# Substitutions in a minibinder against a DUF402 protein

The target is a DUF402 domain-containing protein from Actinomycetes.

Target sequence: MTGTAEGTGSRIRVQKRKWALPGGDGPRLATEWDARVLGTDAFGTWLFCAEGETHRRSDGRPLVVPSDGVQLMPASGWWAAWWWRKEHWIGVDICTPPVLDAAGWSYVDLELDLARLADGTVLLVDEDEFEQAITEYRLPSEVITAARAEAASLRGRLADAAEPVVAAGWQWLQLV

Starting binder sequence: PTLTDEQLKSYGEQMTESAAIVKANPGDEALAKAVVDYFKGVVDYYEGNPYLKVLYQKMKDDIKAN

Here is the predicted structure of the unmutated complex.
């Protein structure tokens, strides 16, 4: 068996979930897809999705992947992140720490994101949706605290031109 | 629905122009809200396309800049 870029690598299910409504049945599935496992390093596990692949929304309609990208499931922390080939930018989901089990990877999106653009600019994305989610879902205080702390930490890290995880993601993306 | 590269470019240009219009009318909170809401609908229609979400956030940040 070969692990070449041309061969079929191992695939794993990823499930992005949303927080449950008060009184509901727990986190609900929002989107799921199958990703190619590229490998693991000190930062965590790296997955790949190709431009044109479909991600399956909970309503059954496809969401077409807009660019080749690698996704990091970090070894620790309240985030998961994408390095996108098209336009050379990084998108970060602030989420519950990704969990790997028999069904694959899963995490609960917390509606707060960051973007690091090609020019190094770092944006905080959907802060108003995060504030609305706090009230609408009655997020536990420890979740709110963790989300805010991680977003602030990553904002500083991504703004640093020398941040090692930034280069690591581009290096993994170059292999595909 | 799937967003084409041409549509993405067009929406980016529309967002930039709309932010400029809002900034030219400081204090018009109804105008600012209308622009933000309109493009929120566009982002939702395209199922939260990550490129479109980033452009939308840049527009909102531009509107709030002093």
């Amino acid at each position: 068996m070969t692990g070449t870029a041309e061969g079929t690598g191992s695939r794993i299910r990823v499930q992005k979930r949303k927080w449950a409504l008060p009184g509901g049945d727990g986190p609900r599935l929002a989107t799921e897809w199958d990703a190619r496992v590229l490998g693991t390093d000190a930062f965590g596990t790296w997955l790949f999705c190709a431009e044109g692949e479909t991600h399956r929304r909970s309503d059954g309609r496809p969401l077409v992947v807009p660019s080749d990208g690698v996704q990091l499931m970090p070894a620790s922390g309240w985030w998961a992140a994408w390095w996108w080939r098209k336009e050379h930018w990084i998108g970060v989901d602030i989420c519950t720490p990704p969990v790997l089990d028999a069904a694959g990877w899963s995490y609960v999106d917390l509606e707060l994101d960051l973007a690091r653009l090609a020019d190094g600019t770092v944006l905080l994305v959907d802060e108003d949706e995060f504030e609305q989610a706090i009230t609408e879902y009655r997020l536990p205080s420890e979740v709110i605290t963790a989300a805010r702390a991680e977003a602030a930490s990553l904002r500083g890290r991504l703004a640093d031109a020398a941040e090692p995880v930034v280069a690591a993601g581009w290096q993994w993306l170059q292999l595909v | 629905p799937t967003l084409t590269d041409e549509q993405l470019k067009s929406y980016g240009e529309q967002m930039t122009e709309s932010a400029a219009i809002v900034k030219a009318n400081p204090g018009d909170e109804a105008l600012a809200k209308a622009v933000v809401d309109y493009f929120k609908g566009v982002v939702d229609y395209y199922e939260g396309n990550p490129y479109l979400k980033v452009l939308y956030q840049k527009m909102k940040d531009d509107i709030k800049a002093n």

Every structure and outcome here comes from computational prediction, and none from measurement.

## Variant 1

Problem. In binder helix 3, Q57 lies against target L124 and V125 and hydrogen-bonds to the D126 backbone, while K58 rests on target L117. What is the expected affinity change for the Q57T, K58R variant?

Solution. None to speak of, so the starting design remains the running best. T57 keeps only target V125, and R58 forms a salt bridge with target D119. Nearby, binder Y51 gains target L117 but loses P66, S67 and a hydrogen bond to the K86 backbone. Gains and losses may cancel.

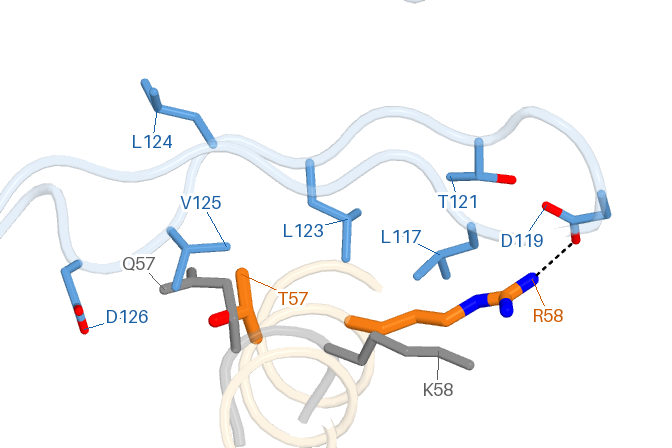
Q57T and K58R, with old side chains gray, new ones orange, and target residues including L117, D119 and V125 blue. Here and below, any dashes link polar atoms that lie close in one sampled model; the description keeps to bonds found in a majority of the models.

## Variant 2

Problem. Binder V54, in helix 3, sits against target W89 and A115, and K58 against target L117. What do V54F and K58Y do to the predicted strength of the complex?

Solution. They weaken it greatly, and the prediction cannot place the binder reliably. The aromatic rings may be too bulky to fit against these target strands, though neither substitution can be blamed individually.

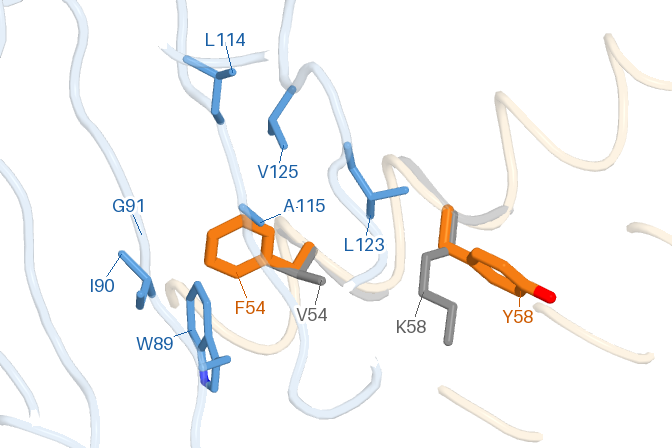
V54F and K58Y laid onto the earlier design's pose, near target W89, A115 and L123.

## Variant 3

Problem. Binder K40, in helix 2, just grazes target E129. Does K40N leave the predicted affinity intact?

Solution. No, predicted affinity drops. N40 makes no consistent contact with the target. Lysine's positive charge may attract the glutamate even at a distance, which a short, neutral asparagine cannot match.

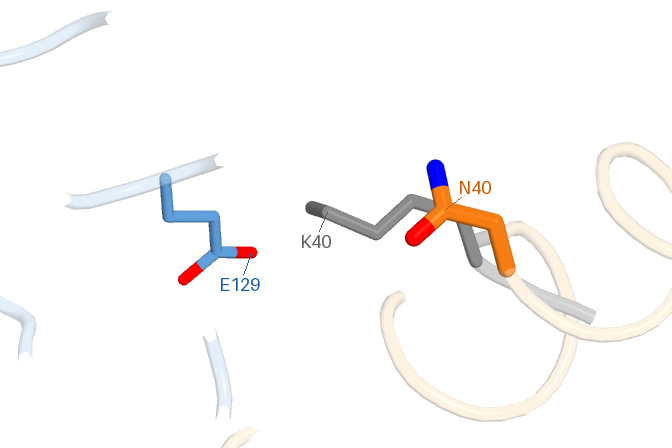
K40N with target E129.

## Variant 4

Problem. Binder Y45, in helix 2, has no lasting contact with the target. What is the expected affinity change for the Y45K variant?

Solution. A large increase is expected, and Y45K joins the running best. K45 does not engage the target either, while binder Y51 loses target P66, S67 and its hydrogen bond to the K86 backbone. The contacts do not explain the gain, which might reflect the binder's overall charge or internal packing.

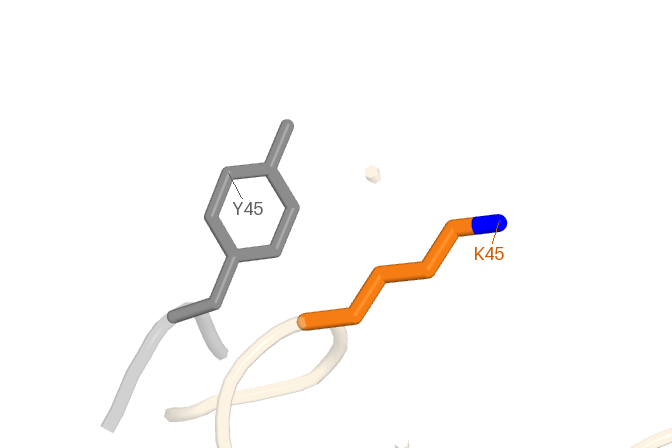
Y45K, with no target residue close enough to draw.

## Variant 5

Problem. In the running best, binder K58 lies against target L117 and L123. What does K58P do to the modelled strength of the complex?

Solution. The modelled complex is much weaker, with no dependable binding position. Proline lacks both lysine's reach and the backbone hydrogen needed for helical hydrogen bonding, so it probably distorts helix 3 while abandoning the leucines.

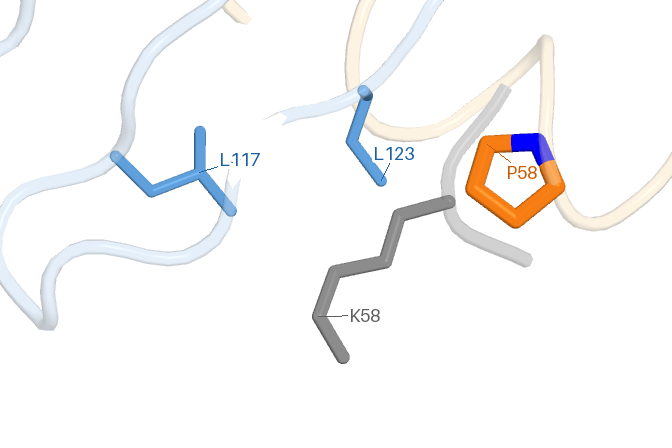
K58P with target L117 and L123.

## Variant 6

Problem. Early in binder helix 3, P50 touches target P66 and W89, and Y51 touches target E87 and W89. Do P50W and Y51K leave the computed affinity intact?

Solution. No, computed affinity drops. W50 reaches target G91, D113 and A115, while K51 touches target P66 and W89 and forms a salt bridge with E87. Binder K53 trades its bridge to target D113 for one to E129. The new contacts apparently fail to compensate for the old fit, and either substitution could be responsible.

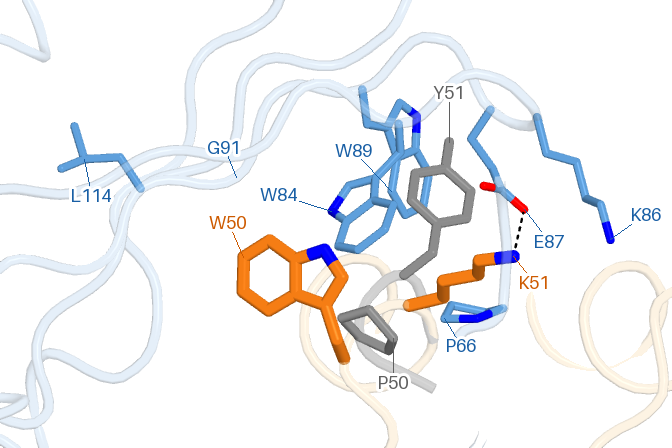
P50W and Y51K near target P66, E87, W89 and G91.

## Variant 7

Problem. E47, in a binder loop, forms salt bridges with target R57 and R61, and binder Y51 rests on target E87 and W89. What is the expected affinity change for the E47V, Y51V variant?

Solution. A large decrease is expected, and the binder's placement becomes uncertain. Valine can neither pair with arginine nor reach as far as tyrosine, but this variant cannot separate those possible costs.

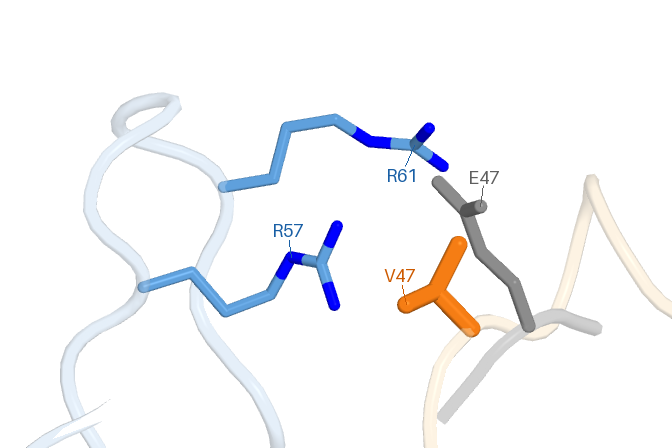
E47V with target R57 and R61.

## Variant 8

Problem. Binder Y51 meets target loop residue E87 and strand residue W89. What does Y51L do to the predicted strength of the complex?

Solution. Nothing notable, and the running best keeps Y51. L51 touches the same residues, suggesting that a sizeable hydrophobic side chain suffices without a ring or hydroxyl. Elsewhere, binder Q57 loses its hydrogen bond to target D126, and binder D5 approaches the similarly charged target E51.

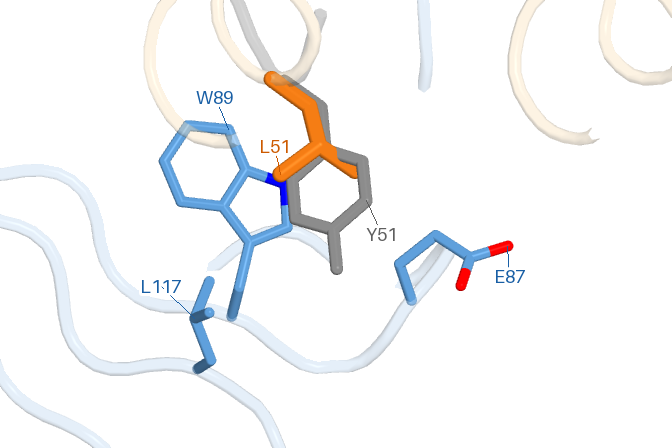
Y51L with target E87, W89 and L117.

## Variant 9

Problem. Binder V54 contacts target W89 and A115, while binder Q57 touches target V125 and hydrogen-bonds to the D126 backbone. Do V54N and Q57W leave the predicted affinity intact?

Solution. No, predicted affinity drops steeply, and no convincing bound arrangement emerges. Asparagine may be too polar for the hydrophobic patch, tryptophan may be too large for its site, or both.

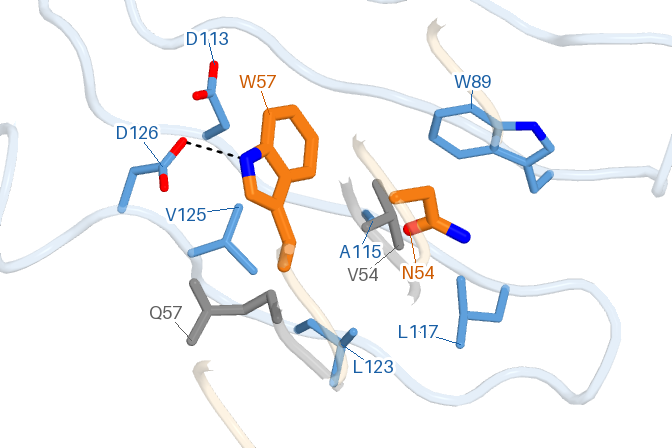
V54N and Q57W near target W89, A115, V125 and D126.

## Variant 10

Problem. Binder Y51 lies against target E87 and W89. What is the expected affinity change for the Y51Q variant?

Solution. A large decrease is expected. Q51 retains target W89 but loses E87, although binder Q57 gains target L124. Since leucine is tolerated here, glutamine's polar amide is probably a poor replacement for a hydrophobic surface.

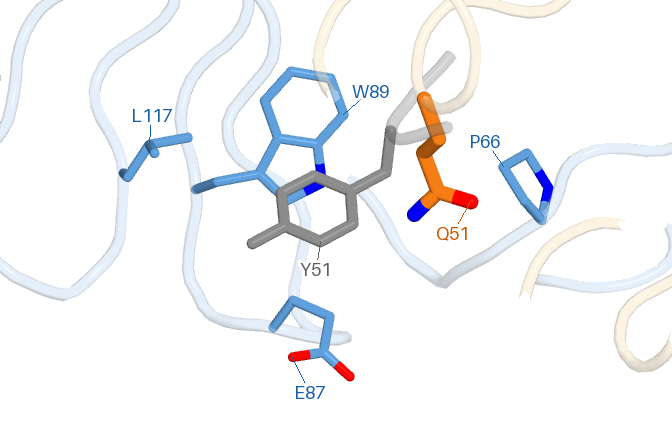
Y51Q with target P66, E87, W89 and L117.

## Variant 11

Problem. Binder K58 leans on target strand residues L117 and L123. What does K58S do to the computed strength of the complex?

Solution. The computed complex weakens sharply. S58 only brushes target L123, while binder Y51 regains target P66, S67 and the K86 backbone hydrogen bond without rescuing the variant. Serine's shortness suggests that lysine's long hydrocarbon stem matters for covering the leucines.

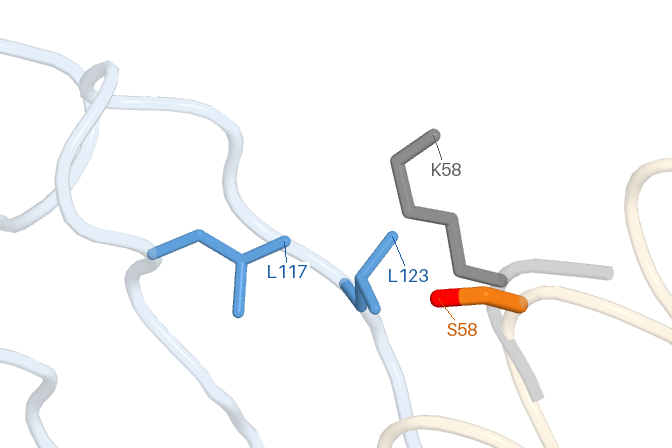
K58S with target L117 and L123.

## Variant 12

Problem. Binder L8, in helix 1, makes no regular target contact, whereas Q57 meets target V125 and the D126 backbone. Do L8V and Q57F leave the modelled affinity intact?

Solution. No, modelled affinity falls a long way, and the binding position is unresolved. Phenylalanine cannot make glutamine's hydrogen bond and may crowd the site, but L8V could also disturb the binder's own fold.

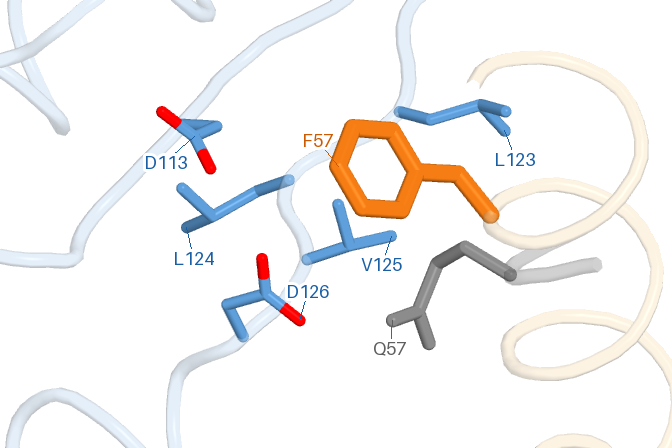
Q57F near target L123, V125 and D126.

## Variant 13

Problem. Binder Y51 contacts target E87 and W89. What is the expected affinity change for Y51V alone?

Solution. A large decrease is expected, with no reliable placement of the binder. Hydrophobicity alone seems insufficient: valine is shorter than leucine and branches next to the backbone, which suits a helix less well. This substitution could account for the loss in variant 7 by itself.

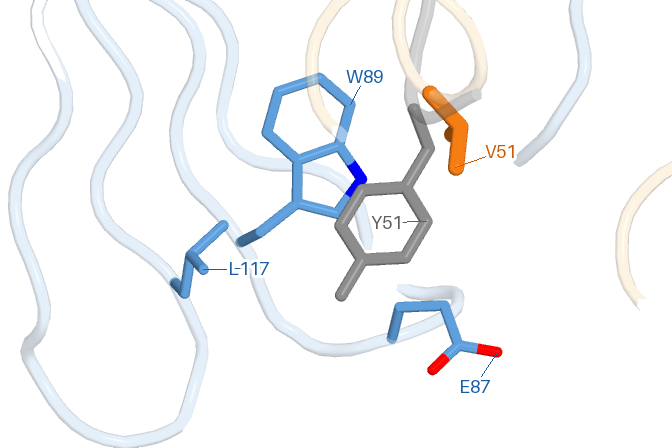
Y51V with target E87, W89 and L117.

## Variant 14

Problem. Binder E47 pairs with target R57 and R61, and binder Y51 touches target E87 and W89. What do E47D and Y51V do to the predicted strength of the complex?

Solution. The predicted complex is far weaker and its geometry uncertain. Aspartate keeps the negative charge on a shorter side chain, but Y51V is so damaging alone that the effect of E47D cannot be read.

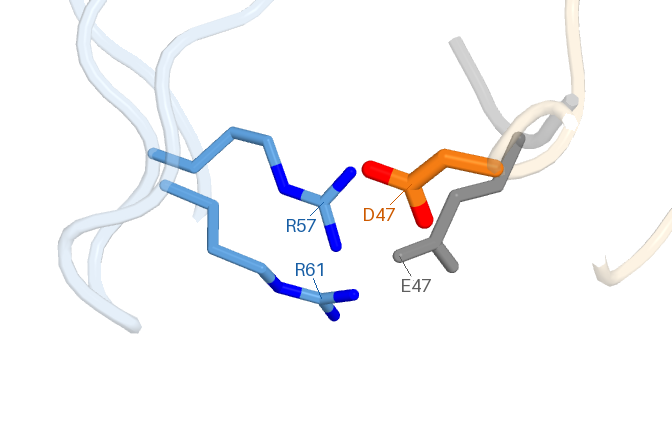
E47D laid onto the earlier design's pose, with target R57 and R61.

## Variant 15

Problem. Binder A32, in helix 2, has no persistent target contact, and P50 rests on target P66 and W89. Do A32E and P50K leave the predicted affinity intact?

Solution. No, predicted affinity actually increases, and both substitutions join Y45K in the running best. E32 finds no steady partner on the target. K50 keeps target W89 and forms a salt bridge with D93, despite lying near the target's positive K16. Binder K53 switches its bridge from target D113 to E129, and binder Q57 loses its hydrogen bond to target D126. The rearranged charge pairs may help, but neither substitution is tested alone.

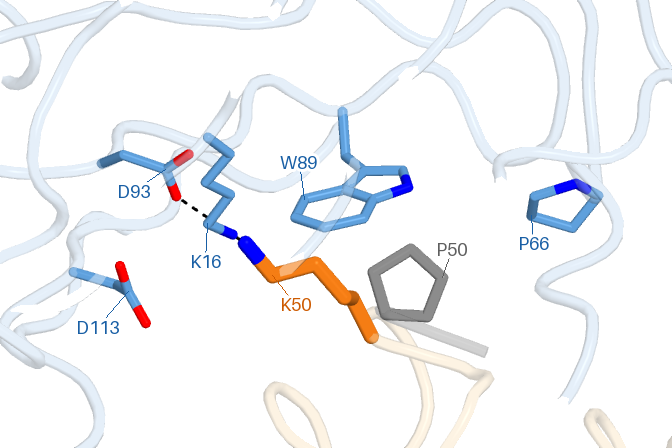
P50K near target K16, P66, W89 and D93.

## Variant 16

Problem. Binder V54 nestles against target W89 and A115. What is the expected affinity change for the V54D variant?

Solution. A large decrease is expected, and the binder has no well-defined position. Aspartate probably pays heavily for shedding water against this hydrophobic patch.

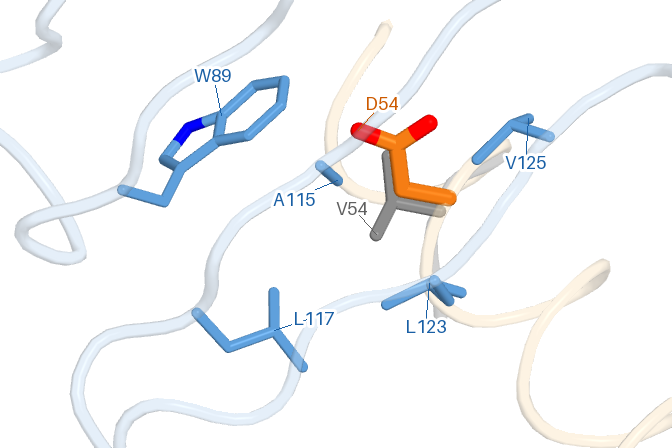
V54D laid onto the earlier design's pose, near target W89, A115 and L117.

## Variant 17

Problem. Binder K50 touches target W89, pairs with target D93 and sits near target K16. What does K50Q do to the modelled strength of the complex?

Solution. Nothing notable, so K50 stays. Q50 retains target W89 and loses both the attraction to D93 and the repulsion from K16, which may offset each other. The D93 salt bridge therefore seems unnecessary for the gain in variant 15.

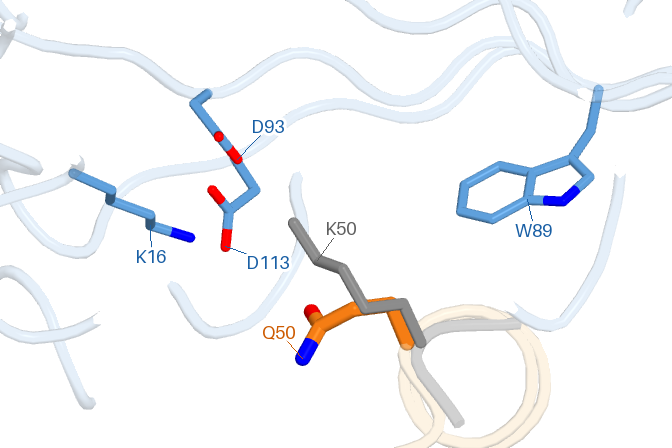
K50Q with target K16, W89, D93 and D113.

## The final design and what the target wants

The best design overall carries A32E, Y45K and P50K. It is predicted to bind far more strongly than the starting design, through a confidently modelled interface.

Final binder sequence: PTLTDEQLKSYGEQMTESAAIVKANPGDEALEKAVVDYFKGVVDKYEGNKYLKVLYQKMKDDIKAN

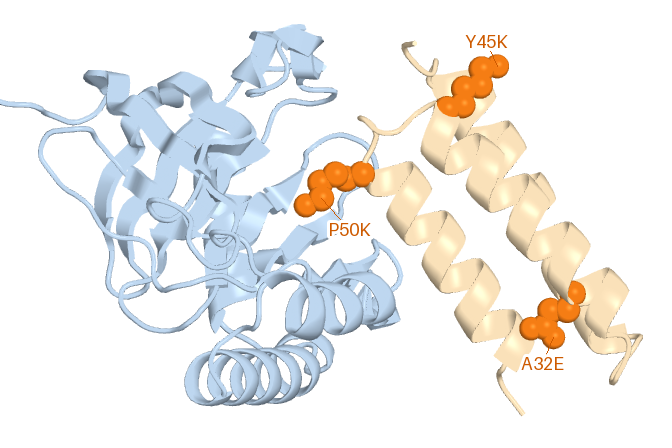
The final complex, with the target pale blue, the binder pale orange, and side chains that differ from the start as orange spheres.

The predictions favor a binder whose helix 3 covers the hydrophobic face of the target's strands. Binder position 51, against target E87 and W89, does best with tyrosine or leucine and poorly with valine or glutamine. Position 54 suits a compact hydrophobic residue such as valine against target W89 and A115, and aspartate is best avoided. Position 58 favors lysine's long stem over target L117 and L123 rather than serine or proline, with arginine tolerated alongside Q57T. Aromatic residues at binder positions 50, 54, 57 and 58 deserve caution, though each appears only in a paired substitution.

Around this core, the favored model pairs binder D5 with target K86, binder E47 with target R57 and R61, and binder K53 with target D126 and E129, although no variant isolates their contributions. Binder position 50 accepts lysine or glutamine beside target W89. In helix 2, the predictions prefer lysine to asparagine at position 40 and strongly prefer lysine to tyrosine at position 45, so positions with little or no direct contact also deserve attention.